# Side-chain swaps in a minibinder against a Type VI secretion protein

Target, a Type VI secretion protein: MKCLLMPFLALIVSGAYAQTLPDLTSFSEQQIFENWVQNRCIGKIADSKSLKDDAIASAAAWLEASNQPAGNFETADKVIDNLLNEKPGGNAPVGYQVLKCSLIANSDAIRSLGVQK

Starting binder: SEEHKRRLGEFREIIKDLTDSTEAAETLLKLLLLLKGMYGSPEATEAQKAVIEQIKGKMLEVATAIVKGSPTTEAHRGEALALIDKLLGM

A model of the two together, with the target as the first chain:
Amino acid sequence: MKCLLMPFLALIVSGAYAQTLPDLTSFSEQQIFENWVQNRCIGKIADSKSLKDDAIASAAAWLEASNQPAGNFETADKVIDNLLNEKPGGNAPVGYQVLKCSLIANSDAIRSLGVQK
Amino acid sequence: SEEHKRRLGEFREIIKDLTDSTEAAETLLKLLLLLKGMYGSPEATEAQKAVIEQIKGKMLEVATAIVKGSPTTEAHRGEALALIDKLLGM
């Protein structure tokens, strides 16, 4: 019954806002790795010192939540640098560095590095 | 491994003079990567793994203290360096 689901969705949304944020270790290894890559990438491109520091520290937190070998992250760090140094092209808008980091984190190059591959 | 200990010694020297918040965050991230590799090494003893966990926790406190400009920074730095020296001697 579709009408019954609408009241439950409203209640669920209200309940979700009352709950704490999820624990870092509750994410899958693939999600942790993608989040690490995104935060690491933002830490490289951010101009604001406070954002840069926060992104680097956030990447460190994702690294600690992961059981993947250190080599996967070391390789991913190099892949991030390589992709950031490439000229803008294809579907990435010029000047949208945060968007570029999201595209990098979801790239085939990064997806192929994780344990889930 | 001797390469892991050599790199750890390099971090020891960086941590001694660490004051900038961005450098602290980068140092923490890179050190955590090194420690992860050491922890996962087949030659790592349980005693070494325990010290590695202590270093990770203390370095997080150092980096946090630097970002906040906390007066506890030097105390946390000293504790982190002592733990690193302990691991280097093992």

All structures and changes in binding were computed, not measured.

## The central helix and its neighbours

The first mutant changed binder Lys56 to Glu and was predicted to be deleterious. Lys56, on helix 3, had formed a salt bridge with target Glu64. The swap put two negative charges close together, which probably explained the loss. The starting binder remained the reference, the best design so far.

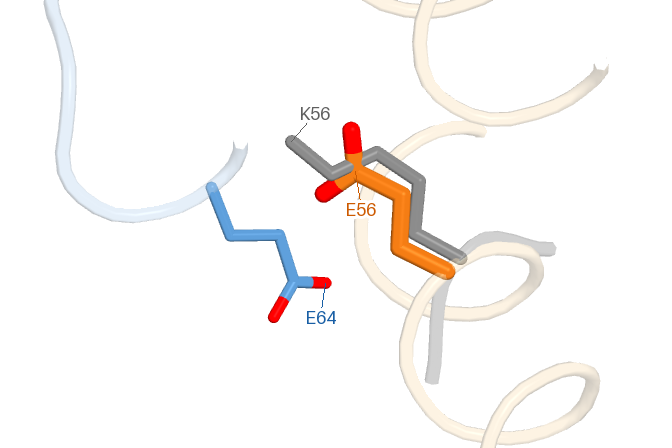
Lys56 to Glu beside target Glu64, with the old side chain in gray, the new one in orange and the target in blue. Dashes in these pictures mark polar contacts in a single prediction; some don't hold up in repeat predictions, and the text doesn't count them.

Swapping Asp20 to Leu, Glu26 to Asp and Leu29 to Glu gave a large predicted loss. Asp20, in a loop, had paired with target Lys49. On helix 2, Glu26 had paired with target Arg40, and Leu29 had rested against target Arg40, Ile56 and Ala60. The mutant could not be placed reliably on the target, so a lost salt bridge and a charge on a largely nonpolar patch were only plausible causes.

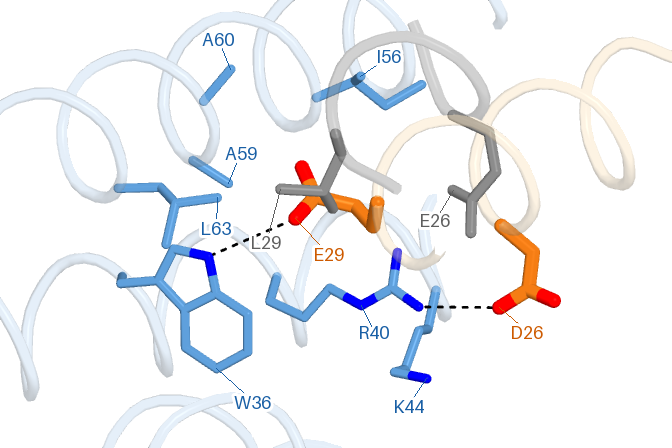
Leu29 to Glu and Glu26 to Asp near target Arg40, Ile56 and Ala60.

Changing Leu32 to Ile lowered predicted affinity sharply. This helix 2 side chain stayed against target Glu64 but shifted from target Ala60 to Leu63, while binder Leu29 picked up target Ala59. Isoleucine branches close to the backbone and may have fitted the helix less well, though the contacts did not explain so large an effect.

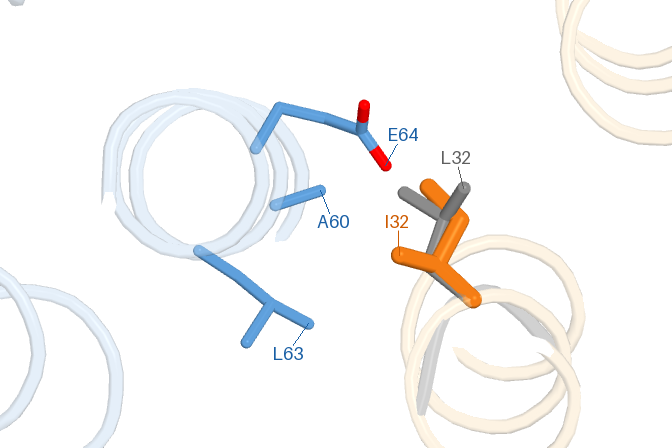
Leu32 to Ile among target Ala60, Leu63 and Glu64.

With Ser21 to Arg, Lys36 to Phe and Lys56 to Tyr, computed binding went down steeply. Ser21 had hydrogen-bonded to target Asp53, Lys36 to the backbone of target Ser66 and Gln68, and Lys56 had paired with target Glu64. Aromatic rings cannot reproduce a lysine's charged tip, but no dependable model of the complex emerged and no single swap could be blamed.

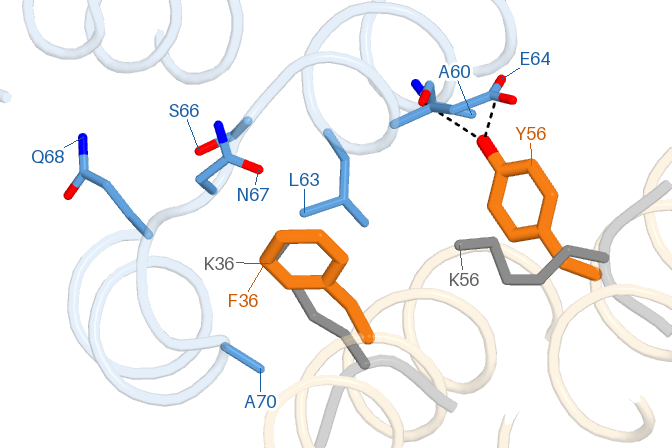
Lys36 to Phe and Lys56 to Tyr near target Leu63, Glu64, Ser66 and Gln68.

Leu32 to Arg together with Leu33 to Ile was predicted to be beneficial. Arg32 added a salt bridge to target Glu64, while Ile33 kept the contacts with target Leu63 and Phe73 and also reached target Glu74. Binder Leu29 gained target Ala59, and binder Lys36 lost its bond to target Gln68. Either swap could have been responsible, and both entered the reference.

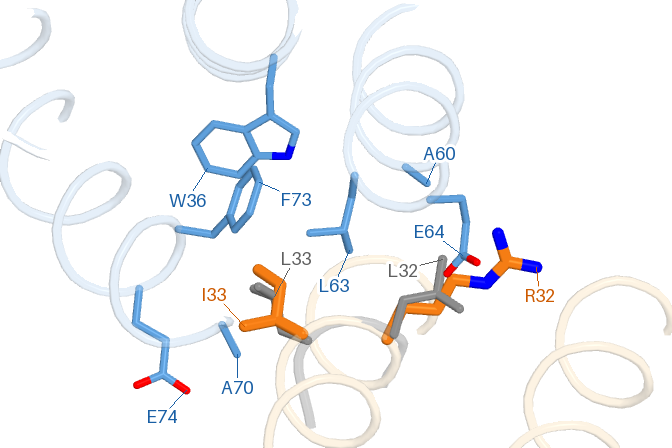
Leu32 to Arg and Leu33 to Ile with target Leu63, Glu64, Phe73 and Glu74.

## The two ends of helix 2

Gly40 to Gln was expected to enhance affinity. Glycine had made no lasting contact, whereas glutamine hydrogen-bonded to the backbone of target Gln68 and Ala70 and lay against target Pro69. Its long, polar side chain appeared well suited to this exposed loop backbone. Binder Lys36 also gained a bond to the backbone of target Leu63, and the swap was carried forward.

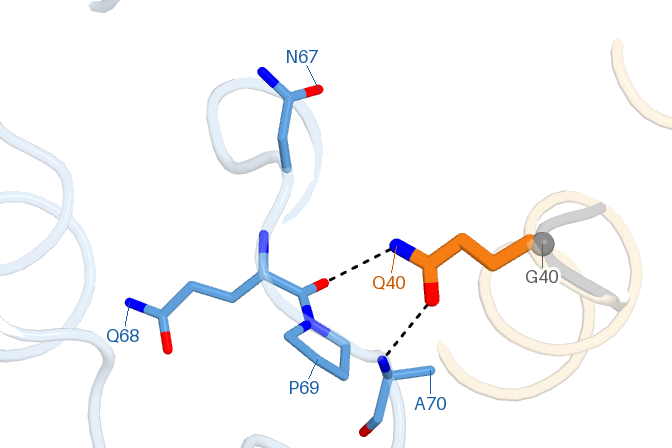
Gly40 to Gln beside target Gln68, Pro69 and Ala70.

A mutant combining Ser21 to Pro and Lys36 to Arg had far lower predicted affinity. Proline gave up the hydrogen bond to target Asp53. Arginine added a bond to the backbone of target Gln68 but lost touch with target Phe73. This mutant could not separate the two effects, and neither swap was kept.

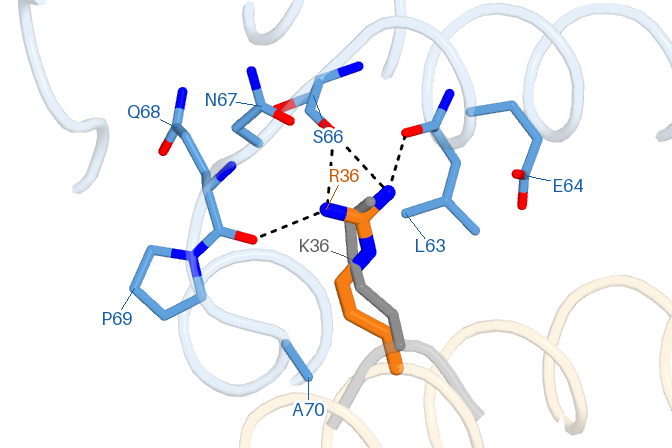
Lys36 to Arg near target Leu63, Ser66, Gln68 and Ala70.

## Along the target helix from Lys49 to Glu64

Ala25 to Ile was predicted to be neutral. Alanine had touched only target Ile56, while isoleucine also reached target Asp53 and Ala57. The site apparently had room for more bulk without rewarding it, so Ala25 stayed.

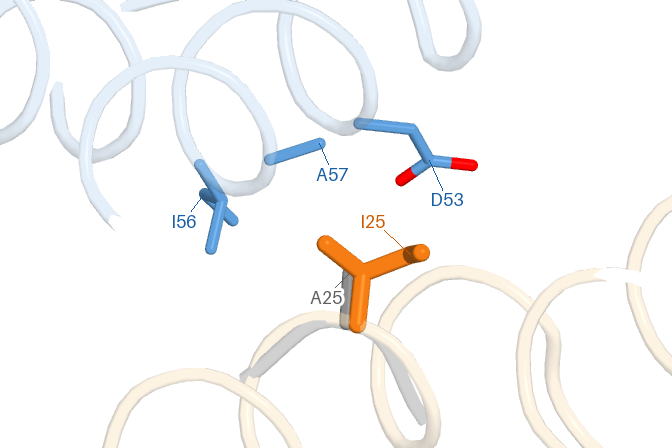
Ala25 to Ile against target Asp53, Ile56 and Ala57.

Gly9 to Ser, Arg32 to Met and Gln40 to Gly together left computed binding about level. Position 9, on helix 1, made no stable target contact with either residue. Gly40 forfeited the loop bonds, while Met32 spread across target Ala60, Leu63 and Glu64, where arginine had touched only the last. Broader packing may have offset the missing glutamine. The reference was unchanged.

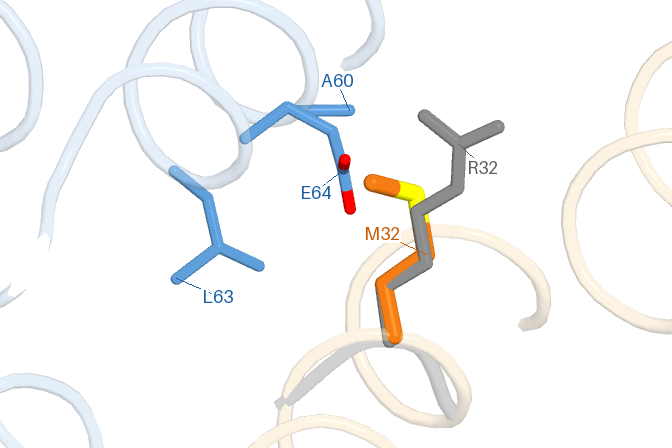
Arg32 to Met with target Ala60, Leu63 and Glu64.

The next mutant carried Ser21 to Pro, Ala25 to Val and Arg32 to Leu, with no clear predicted gain or loss. Pro21 only grazed target Asp53, Val25 touched target Asp53 as well as Ile56, and Leu32 lay against target Glu64 as arginine had. Neither the serine's hydrogen bond nor the charge at position 32 seemed essential in this combination, which was not adopted.

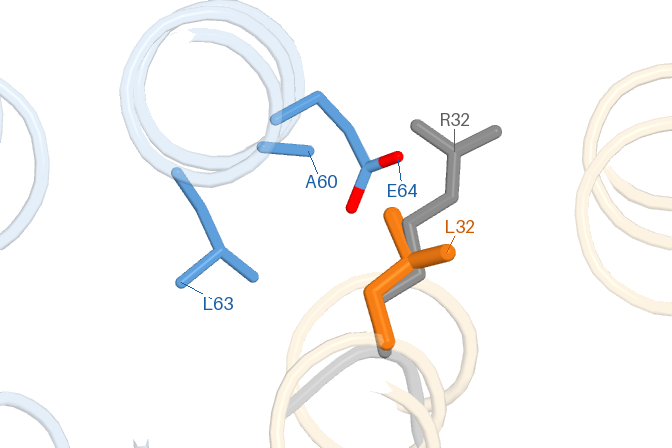
Arg32 to Leu beside target Ala60, Leu63 and Glu64.

Thr22 to Asn with Glu26 to Asp was expected to reduce affinity. Asn22 kept the contact with target Lys52 and the hydrogen bond to target Asp53, but lost the bond to target Lys49. Asp26 still paired with target Arg40. Binder Arg32 also left target Glu64, which now lay near the like-charged binder Glu53. The lost bond or the shorter acid could have contributed.

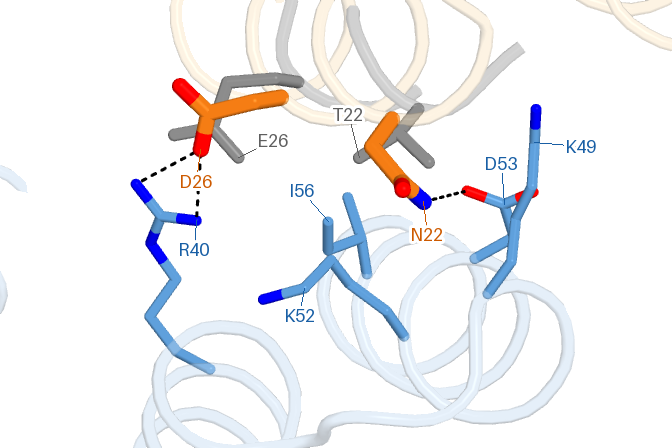
Thr22 to Asn and Glu26 to Asp near target Arg40, Lys49, Lys52 and Asp53.

Leu28 to Arg left predicted affinity essentially unchanged. Leucine had made no persistent contact, and arginine merely brushed target Ala57 and Ala60 without finding a charged partner. Target Glu64 again lost binder Arg32 and lay near binder Glu53. The reference stayed as it was.

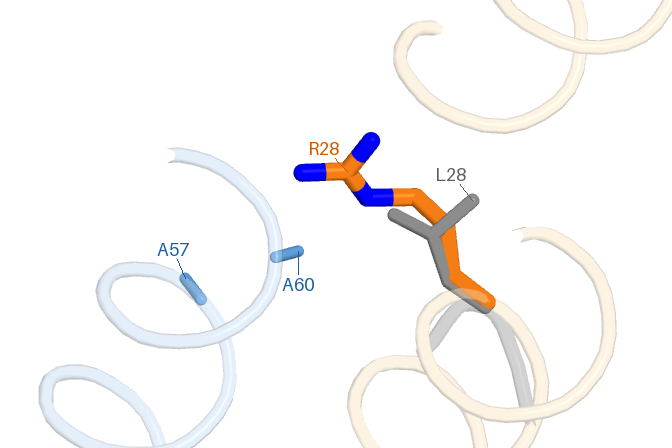
Leu28 to Arg near target Ala57 and Ala60.

When Leu28 to Arg was combined with Arg32 to Leu and Val67 to His, computed binding went up. Arg28 now formed a salt bridge with target Glu64, Leu32 rested against the same glutamate, and His67 on helix 3 lightly touched target Asp53. Since Arg28 alone had been neutral, removing the arginine one turn away may have freed it to reach the acid, although His67 could also have helped. All three swaps joined the reference.

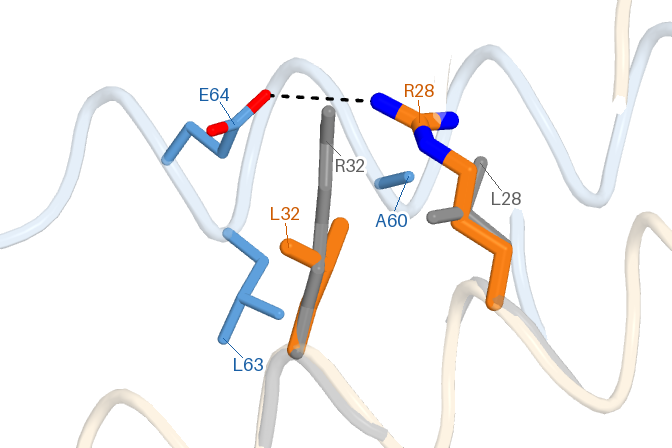
Leu28 to Arg and Arg32 to Leu with target Ala60, Leu63 and Glu64.

Asp20 to Ile, Arg28 to Pro and Lys36 to Thr were together predicted to be strongly deleterious. The salt bridges to target Lys49 and Glu64 disappeared, and the short Thr36 retained only target Ala70. Binder Ser21 and Thr22 lost their hydrogen bonds, although binder His67 gained one to target Asp53. Proline, which lacks a backbone amide hydrogen, may also have distorted helix 2.

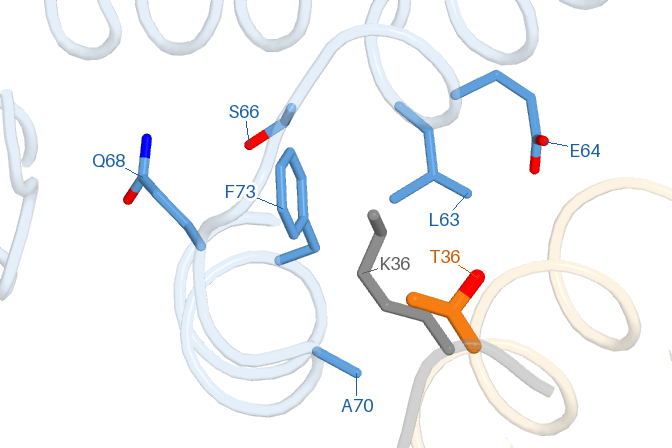
Lys36 to Thr near target Leu63, Ser66, Ala70 and Phe73.

## The polar edges and the nonpolar centre

Ser21 to Pro alone was predicted to be neutral. The hydrogen bond to target Asp53 gave way to a glancing contact, suggesting that it was dispensable here. Proline is generally tolerated at the start of a helix, where this residue sat. The reference kept serine.

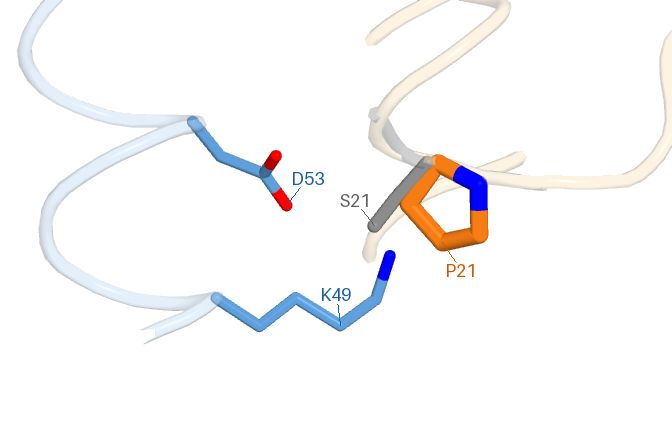
Ser21 to Pro beside target Lys49 and Asp53.

Swapping Gln40 to Glu and Ala47 to Glu made little difference to computed binding. Glu40 kept target Pro69 and the backbone bond to target Ala70, but not the bond to target Gln68, probably because a carboxylate cannot donate a hydrogen bond. Binder Lys36 moved from target Leu63 to the Gln68 backbone, perhaps compensating. Position 47, on helix 3, made no lasting contact, and neither swap was retained.

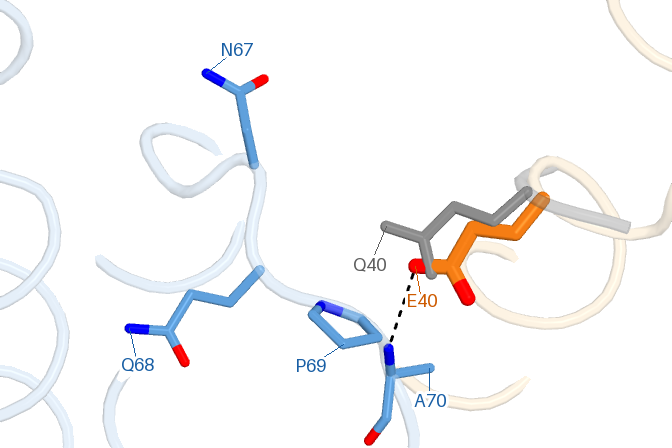
Gln40 to Glu with target Gln68, Pro69 and Ala70.

Ala25 to Lys, Leu29 to Pro and His67 to Met produced a predicted loss. Pro29 still touched target Arg40 but gave up target Ile56, Ala59 and Ala60. Lys25 paired with target Asp53, which Met67 only skimmed, while binder Asp20, Ser21 and Thr22 each lost a polar contact. Reduced central packing and a mid-helix proline probably outweighed the new salt bridge and some extra packing by binder Leu32 and Ile33, though the swaps were not separated.

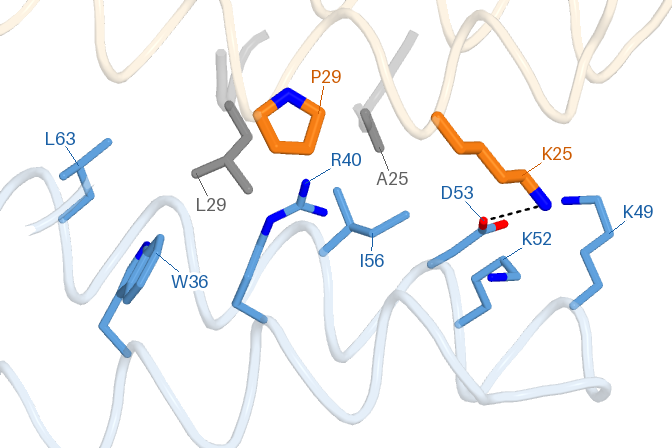
Leu29 to Pro and Ala25 to Lys near target Arg40, Lys52, Asp53 and Ile56.

For Lys36 to Arg alone, predicted affinity was about that of the reference. Arginine preserved the lysine's contacts and added a bond to the backbone of target Gln68, while binder Arg28 lost its salt bridge. The swap was not kept. Both it and Ser21 to Pro were thus neutral singly, so their large predicted loss as a pair may have depended on the combination or on the earlier reference.

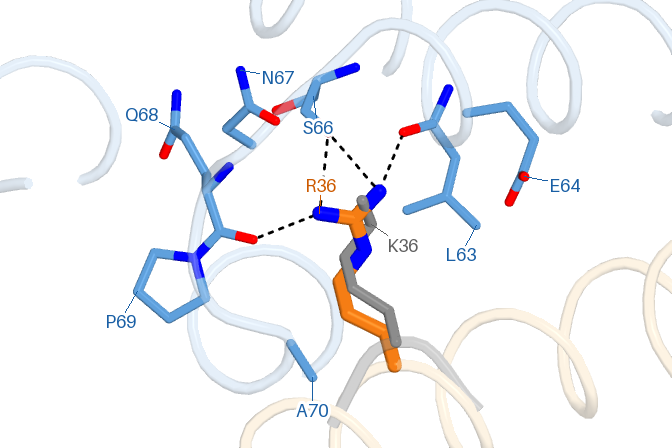
Lys36 to Arg beside target Leu63, Ser66, Gln68 and Ala70.

## The whole interface

The best design differed from the start by Leu28 to Arg, Leu33 to Ile, Gly40 to Gln and Val67 to His. Its predicted affinity was far higher, and its interface was modelled with confidence.

Final binder: SEEHKRRLGEFREIIKDLTDSTEAAETRLKLLILLKGMYQSPEATEAQKAVIEQIKGKMLEVATAIHKGSPTTEAHRGEALALIDKLLGM

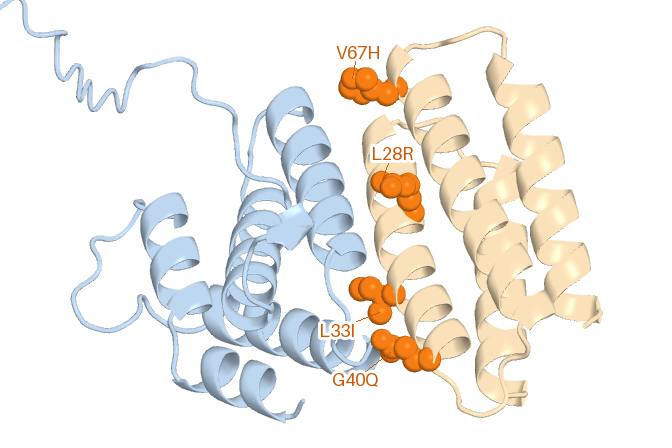
The final complex, with the target in pale blue, the binder in pale orange and side chains that differ from the start as orange spheres.

The predictions favored an intact helix with a nonpolar centre: Leu29 against target Ile56, Ala59 and Ala60, and Ile33 against target Leu63 and Phe73. At one end, they favored a long basic residue at position 36 and a long polar one at 40, both bonding to the target backbone. At the other, acids at 20 and 26 met target Lys49 and Arg40, and Thr22 linked target Lys49 and Asp53. Target Glu64 was best served by binder Lys56 and Arg28, with Leu32 alongside.

Binder positions 21 and 25 tolerated some variation. The predictions argued against an acid at 56 or isoleucine at 32 and, from combined swaps only, against proline at 28 or 29, an acid at 29, and short or aromatic residues at 36.